Client: How does a nanobody grip a surface that mixes greasy and aromatic side chains with a histidine and a run of positive charges? My target is ribonuclease P protein component 4 from an unclassified Candidatus Micrarchaeota archaeon.

Target sequence: MQKRRDSKITIVVRERVEILLSEAHKIAKSNLVRAKRYIKLARRLAEKYRVRFTRVQKMHFCKKCNTPFVPGHNVKIGFDLRAHQIIYECKNCRAVIKFPYKKRKLHKQ

Starting nanobody: DVQLQASGGGSVQAGGSLRLSCVASQNLGAINPMGWYRQVPGSQRERVALIIGDGKAYAGSVEGRFTISRDNAKNSIYLQMNNLKPEDSAVYYCRAETFRVYWGQGTQVTVSS

Backbone model:
């Protein structure tokens, strides 16, 4: 795949998105309403500037209700080994979200 | 940036046990995938165990003998390796995935007959 050259704006937007996801995660247990708002803002910012979330960033929140996921609290995480999928169940809205998991890659040192 | 420090390797006779540790330089959060990989010279690096939140998965060759665990207060994951076999000999690497992939420097495990 060809690498896309990032603009200065894209770099800043990625940093802002990362901060919003982190802040949402910090307050997810104590202030869910504000945590969801941070997730919503991160998604709107990413959409506006056409910045894609990475797979792991998508694992940080429920795409259906914007709940920041906190393992052991508001999400059940399991594995479907036959389908090579990670299964997330959001306890806030009951959505089931599946993430493909590829076999190990060769390590680059 | 995140740094991962792997330790706990060593030499042991077959049937023995070892416990590997991987300490992250900062809190990565349980939602971020972490795991253990191993490599024998001349071979591809293979996944041994994966932990995400409370979810755990193992390679078939180690299931029932190895246990991955996490201590969030210490920013650490562990691999308890029981009933070790000579084919478990390898360099073991810890891996963390946030928006970037981080690898530890590896720790050698040698199991003699």
């Amino acid at each position: 795949m060809q690498k896309r050259r990032d603009s200065k704006i894209t770099i800043v937007v990625r940093e802002r998105v990362e901060i919003l996801l982190s802040e949402a995660h910090k307050i997810a247990k104590s202030n869910l309403v504000r945590a969801k708002r941070y997730i919503k803002l991160a998604r709107r910012l990413a959409e506006k500037y056409r910045v894609r979330f990475t797979r792991v960033q998508k694992m940080h929140f429920c795409k259906k209700c914007n709940t920041p996921f906190v393992p052991g609290h508001n999400v059940k995480i399991g594995f479907d080994l036959r389908a090579h999928q990670i299964i997330y169940e959001c306890k806030n809205c009951r959505a089931v979200i599946k993430f493909p998991y590829k076999k190990r890659k060769l390590h680059k040192q | 940036d995140v740094q991962l420090q792997a330790s706990g390797g060593g030499s042991v006779q077959a049937g023995g046990s070892l416990r590997l540790s991987c300490v992250a330089s900062q809190n990565l959060g349980a939602i971020n995938p972490m795991g253990w990989y191993r490599q024998v010279p001349g071979s591809q690096r293979e996944r041994v165990a994966l932990i995400i939140g409370d979810g755990k998965a193992y390679a078939g060759s180690v299931e029932g003998r190895f246990t991955i665990s996490r201590d969030n207060a210490k920013n650490s994951i562990y691999l308890q390796m029981n009933n070790l076999k000579p084919e478990d000999s390898a360099v073991y690497y810890c891996r963390a995935e946030t928006f970037r992939v981080y690898w530890g420097q590896g720790t050698q495990v040698t199991v003699s007959s």

Consultant: It has to cover the nonpolar patches without burying polar groups unpartnered. All the structures and binding outcomes here are computed, not measured. Numbering runs sequentially along each chain, without an antibody scheme. Each step is compared with the parent sequence, the best design so far.

Client: Binder I31, in CDR1, rests against target H60, P71 and Y88. Before I order I31->V, is it predicted to hurt binding?

Consultant: Yes, predicted binding suffers, and no reliable complex emerges. Valine is one carbon shorter and may fill that space less well.

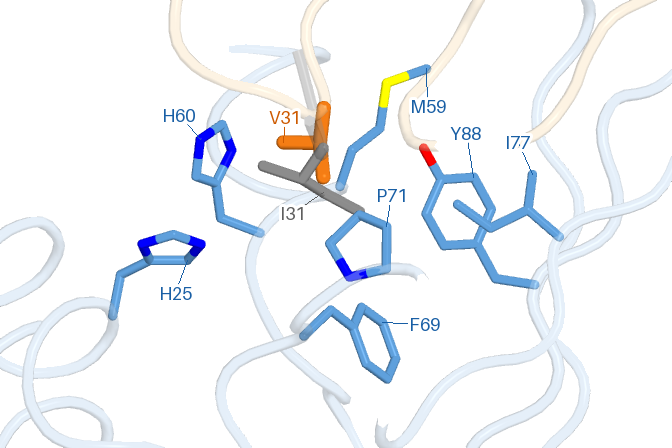
I31->V near target H60, P71 and Y88, with the old side chain gray, the new one orange and target residues blue. In every panel, a dashed line is a polar contact in that particular model; the text goes by what most predictions agree on, which may be fewer bonds.

Client: I only have budget for improvements. Does I31->S, at the same spot, qualify?

Consultant: It doesn't; predicted binding falls sharply, with the placement uncertain. Small, polar serine probably gives up even more contact with those rings.

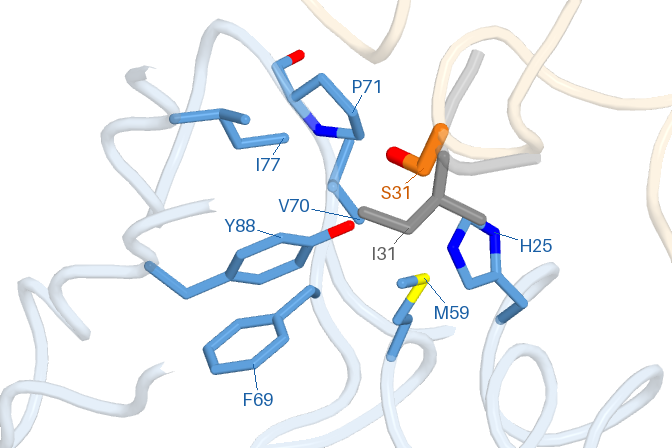
I31->S laid onto the earlier pose, near target F69, P71 and Y88.

Client: Binder G53, in CDR2, grazes target P71 and I77. Is G53->S modelled as worse than the parent sequence?

Consultant: Yes, far worse, without a dependable binding position. There may be no room for a side chain, or the loop may need glycine's backbone freedom.

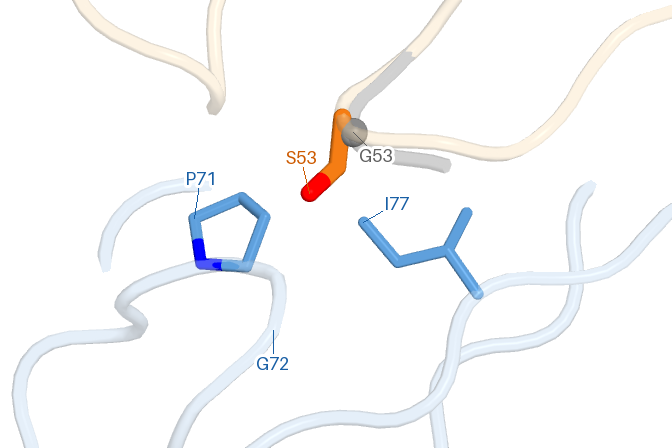
G53->S laid onto the earlier pose, near target P71, G72 and I77.

Client: Next door, binder D54 just brushes target G72. D54->F: gain, loss or wash?

Consultant: A large predicted loss. The complex is too uncertain to inspect, but a bulky ring may suit that loop backbone less than a small polar group does.

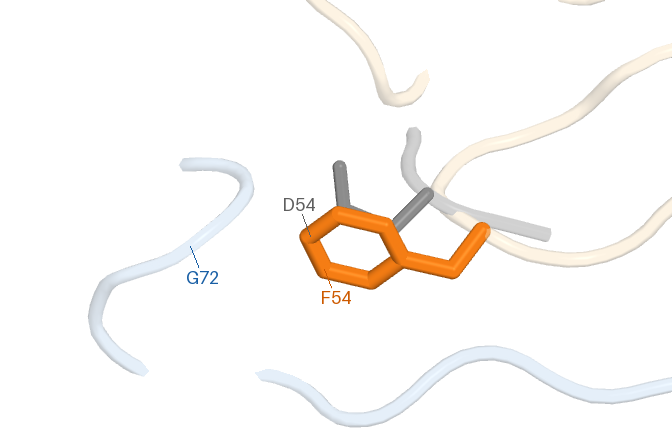
D54->F beside target G72.

Client: What about I31->V/G53->N/T98->P, good idea or bad? It revisits binder positions 31 and 53 and adds CDR3's T98, which skims target V56.

Consultant: Bad idea; predicted binding drops steeply and no clear arrangement appears. I31->V is unfavorable alone, but I can't divide the blame.

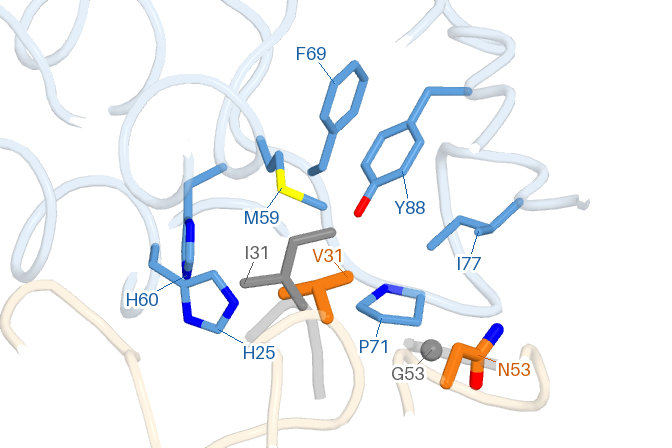
I31->V/G53->N near target H60, P71, I77 and Y88.

Client: Binder G55, in CDR2, makes only faint contact with target I77 and F79. Would G55->A hurt?

Consultant: No, it is predicted to help. The nanobody repositions, and the alanine lies against target I77, G78 and F79. Its methyl group probably fills a shallow hollow over that strand. We carry it forward.

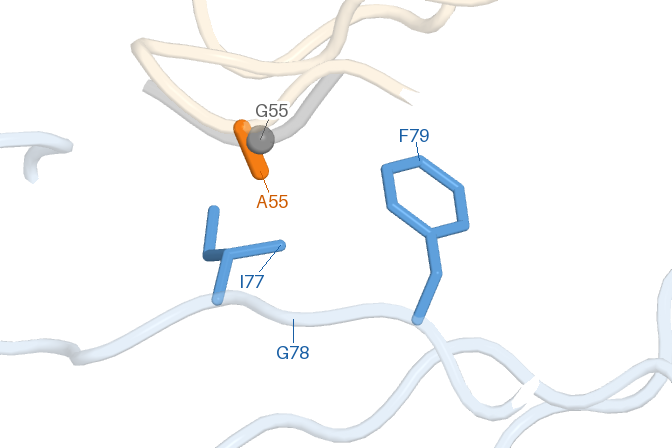
G55->A near target I77, G78 and F79.

Client: Binder A30 touches target P71, binder E97 forms a salt bridge with target R55 and touches V56, and binder F99 leans on target E18 and Q57. Does A30->Y/E97->Q/F99->W earn a place in my budget?

Consultant: It doesn't; expected binding goes far down, with no trustworthy complex. Glutamine cannot keep the salt bridge, and the larger rings might crowd the interface, but none is tested separately.

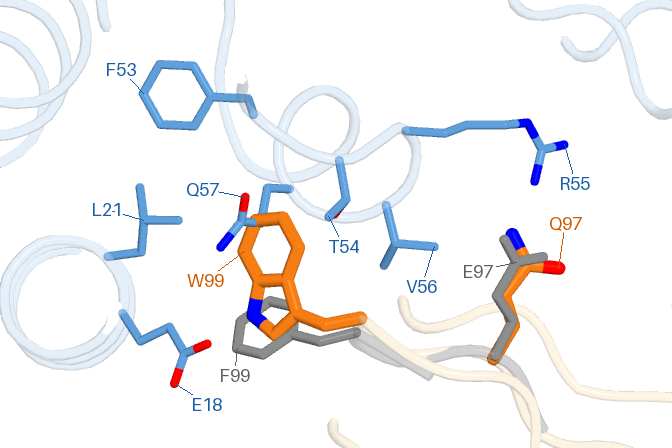
E97->Q/F99->W laid onto the earlier pose, near target E18, R55, V56 and Q57.

Client: Back to binder I31, against target H60, P71 and Y88. Is I31->H worse than the parent sequence?

Consultant: Yes, it is predicted to be worse. The histidine hydrogen-bonds to target H60 and touches P71, but misses Y88. Binder F99 leaves target Q57, and binder R95 comes near target R55. Lost packing and charge repulsion may outweigh the new bond.

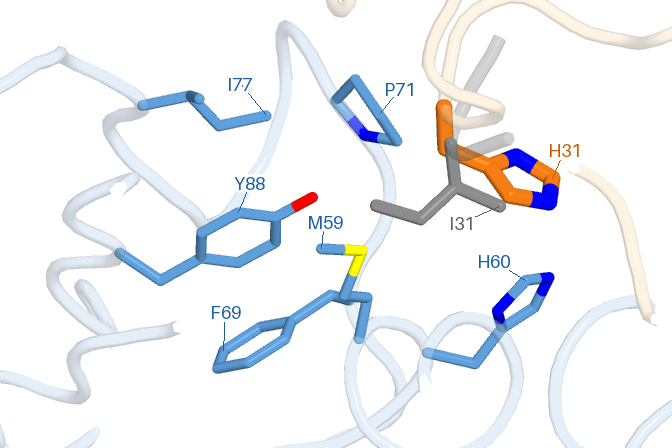
I31->H near target H60, P71 and Y88.

Client: Binder A55 lies on target I77, G78 and F79. Quick check on A55->R: gain, loss or wash?

Consultant: A heavy loss in the prediction, and the docking becomes unreliable. A nonpolar spot that suits a methyl group probably cannot house a long, charged side chain.

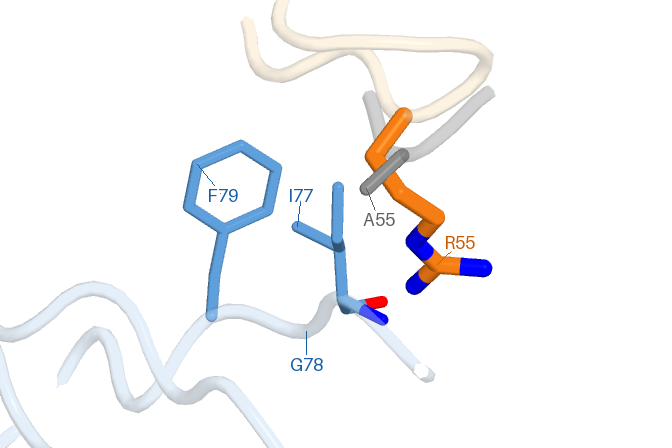
A55->R near target I77, G78 and F79.

Client: Binder G29, in CDR1, has no consistent partner. Is G29->D a good idea?

Consultant: A bad one; predicted binding drops. The aspartate only grazes target H25 and H60, while binder I31 gains packing on target M59 and binder E97 on target R55. Those contacts don't explain the decline.

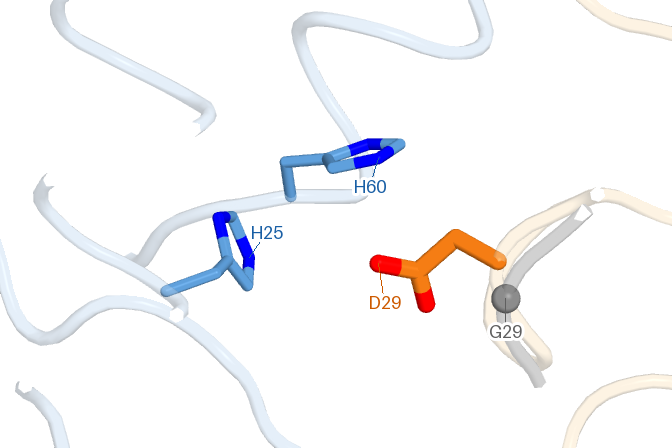
G29->D near target H25 and H60.

Client: Binder G53 now brushes target P71. Before I order G53->V, does it hurt?

Consultant: Yes, modelled binding suffers badly, and no convincing fit is found. Polar serine and nonpolar valine both fare poorly, suggesting that the trouble is having a side chain at all.

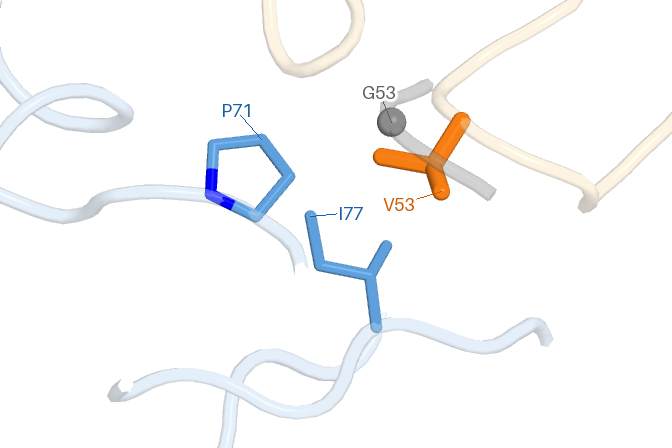
G53->V near target P71 and I77.

Client: Does A30->G/I31->F/I52->V qualify as an improvement? Binder A30 and I31 have the contacts we discussed, and binder I52, in CDR2, covers target I77, F79 and I86.

Consultant: It doesn't; predicted binding goes down. The phenylalanine reaches widely across the target, including H25, H60, F69, P71 and Y88. The glycine hardly meets P71, and the valine trades I77 for Y88. Broader contact need not mean a better fit, though the cause here is unclear.

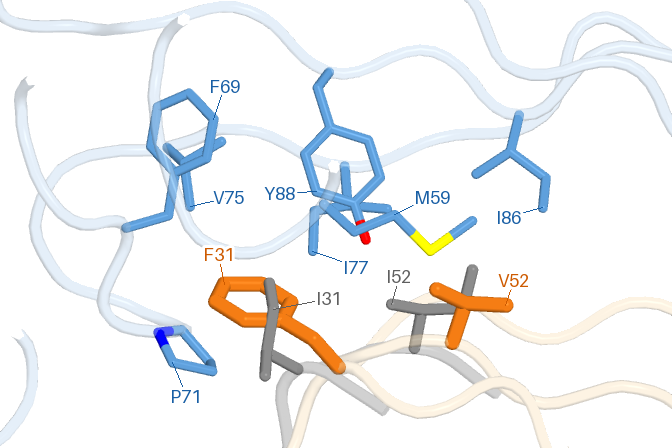
I31->F/I52->V near target F69, P71, I77, I86 and Y88.

Client: Binder A55 sits on the target's I77 to F79 stretch, binder A57 on target F79, and binder F99 on target E18 and Q57. Is A55->F/A57->Q/F99->Q worse than the parent sequence?

Consultant: Yes, far worse in the prediction, with no settled orientation. Replacing both alanines with larger residues could push CDR2 off the strand, but losing the CDR3 ring may matter too.

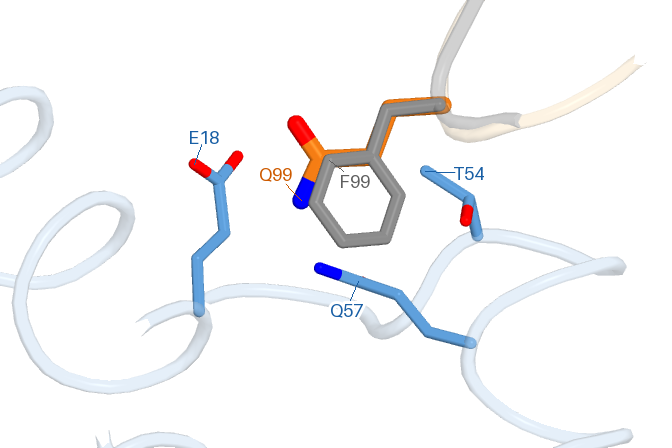
F99->Q laid onto the earlier pose, near target E18, T54 and Q57.

Client: Now G29->D/I31->H/P33->L, all in CDR1. Binder G29 lacks a steady partner, binder I31 meets target H60, P71 and Y88, and binder P33 meets target V56 and M59. Gain, loss or wash?

Consultant: A large predicted gain, and the new parent sequence. The nanobody shifts, putting L33 against target F79, I86 and Y101. Binder H31 nestles among target M59, H60, F69, P71 and Y88, hydrogen-bonding to Y88 and the F69 backbone. Binder D29 touches target V56 and hydrogen-bonds to H60. Binder R47 and A57 reach target L81, while some earlier CDR2 and CDR3 contacts disappear.

The aspartate and histidine are each unfavorable alone, so the new position may be what supplies their partners. Leucine is never tested alone, so the credit belongs to the combination.

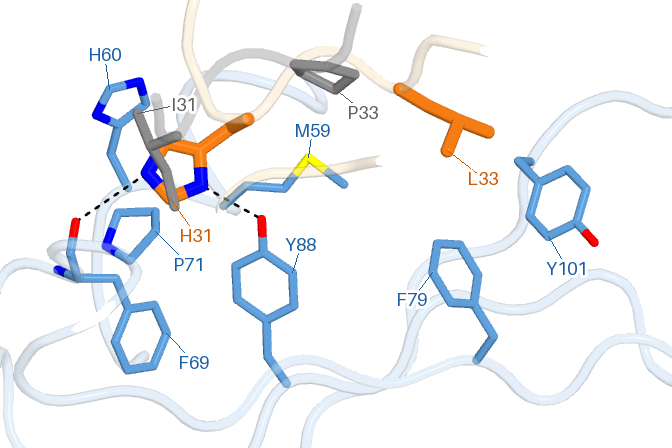
I31->H/P33->L near target H60, F69, F79, Y88 and Y101.

Client: With binder H31 and L33 seated that way, and binder I52 on target F79 and I86, is H31->I/L33->I/I52->V a good idea?

Consultant: Bad idea; predicted binding plunges. The nanobody moves again: its I31 has no lasting contact, its I33 meets target M59, and its V52 meets target I77 and Y88. Binder R95 also loses a hydrogen bond to the target K102 backbone. The arrangement probably depends on side-chain shape and hydrogen bonding as well as greasiness.

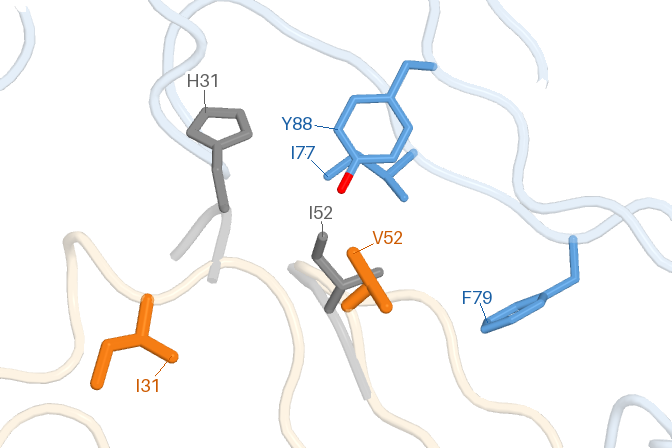
H31->I/I52->V, with the old binder laid onto the new pose, near target I77, F79 and Y88.

Client: Binder D54 lightly touches target P71, G72 and I77. Does D54->W hurt?

Consultant: Yes, predicted binding suffers greatly. Tryptophan rests on target P71, but binder L50 leaves target Y101, and binder R95 and F99 lose hydrogen bonds to target K103 and K102. As with phenylalanine, bulk here may disturb the wider fit.

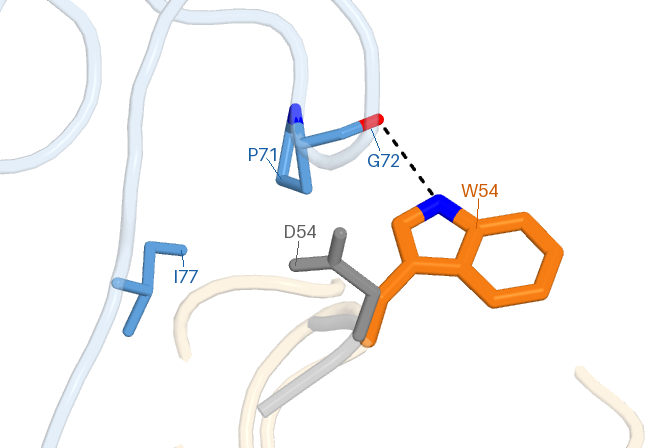
D54->W near target P71, G72 and I77.

Client: Binder N32, in CDR1, now only skims target V56. Is N32->I worth my budget?

Consultant: It is; predicted binding goes up. Isoleucine settles against target V56, probably giving that nonpolar helix residue a better partner than an amide. It joins the parent sequence.

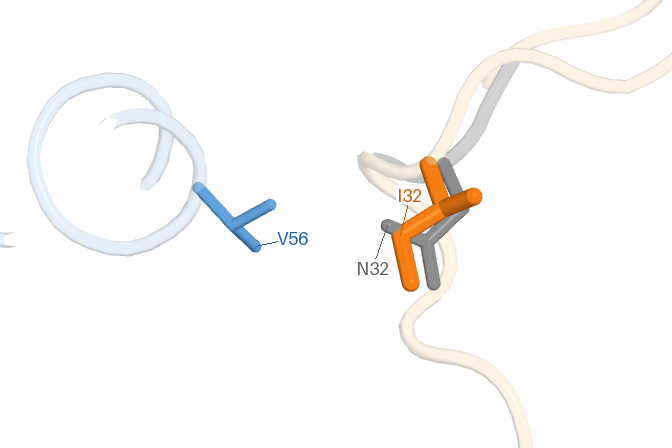
N32->I beside target V56.

Client: Binder I52 covers target F79 and I86. Is I52->V on its own worse than the parent sequence?

Consultant: No, it is predicted to be about equivalent. Valine keeps both contacts, suggesting that the extra carbon matters little here and that the earlier H31->I/L33->I/I52->V loss comes mainly from CDR1. We keep isoleucine.

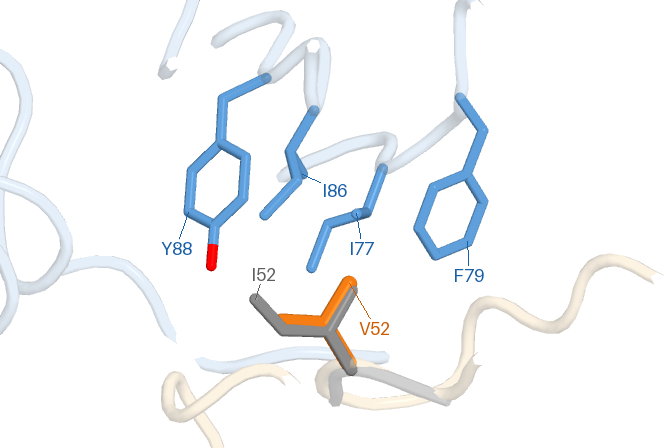
I52->V near target I77, F79, I86 and Y88.

Client: Binder D29 contacts target V56 and H60, binder L33 covers target F79, I86 and Y101, and binder K56 grazes target F79. D29->N/L33->E/K56->Y: gain, loss or wash?

Consultant: A large predicted loss, with no credible complex. Burying glutamate in that nonpolar patch is a plausible cause, although the other substitutions could contribute.

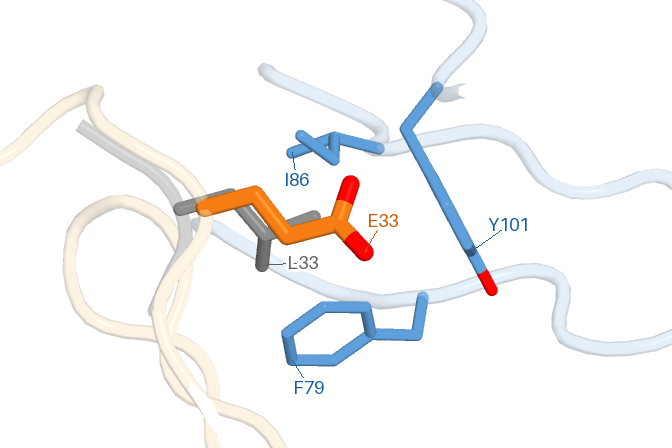
L33->E laid onto the earlier pose, near target F79, I86 and Y101.

Client: Which design comes out best overall?

Consultant: The one carrying G29->D/I31->H/N32->I/P33->L/G55->A. It is predicted to bind far better than the start, with a confidently modelled interface.

Final sequence: DVQLQASGGGSVQAGGSLRLSCVASQNLDAHILMGWYRQVPGSQRERVALIIGDAKAYAGSVEGRFTISRDNAKNSIYLQMNNLKPEDSAVYYCRAETFRVYWGQGTQVTVSS

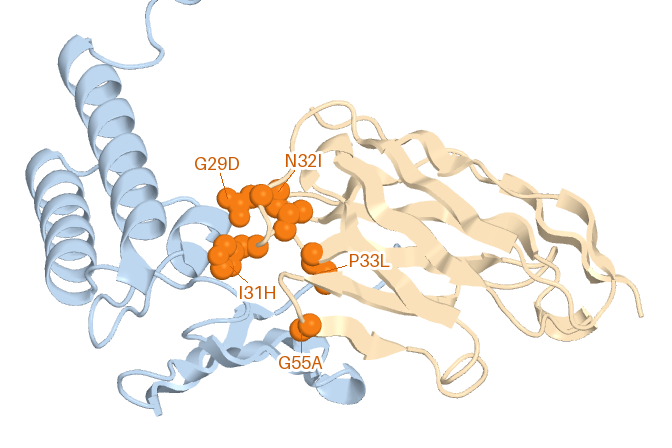
The whole final complex, with the target pale blue, the binder pale orange and side chains that differ from the start as orange spheres.

Client: So what does this target want from a binder?

Consultant: The predictions favor a nonpolar center with well-placed polar partners around it. Binder L33, L50 and I52 cover the patch formed by target F79, I86 and Y101, with valine also acceptable at binder position 52. Binder I32 suits target V56, and the small binder A55 and A57 lie against target I77, F79 and L81.

Binder H31 supplies a ring that both packs and hydrogen-bonds by target F69 and Y88, and binder D29 pairs with target H60, but these two are favored only in combination with binder L33. At the edges, binder R95 and E97 hydrogen-bond to the backbone of the target's lysine-rich loop, and binder D54 to the target G72 backbone.

The predictions argue against smaller side chains at binder position 31, replacing glycine at 53, large aromatics at 54 and a long, charged residue at 55. Less certainly, they also disfavor a charge at 33.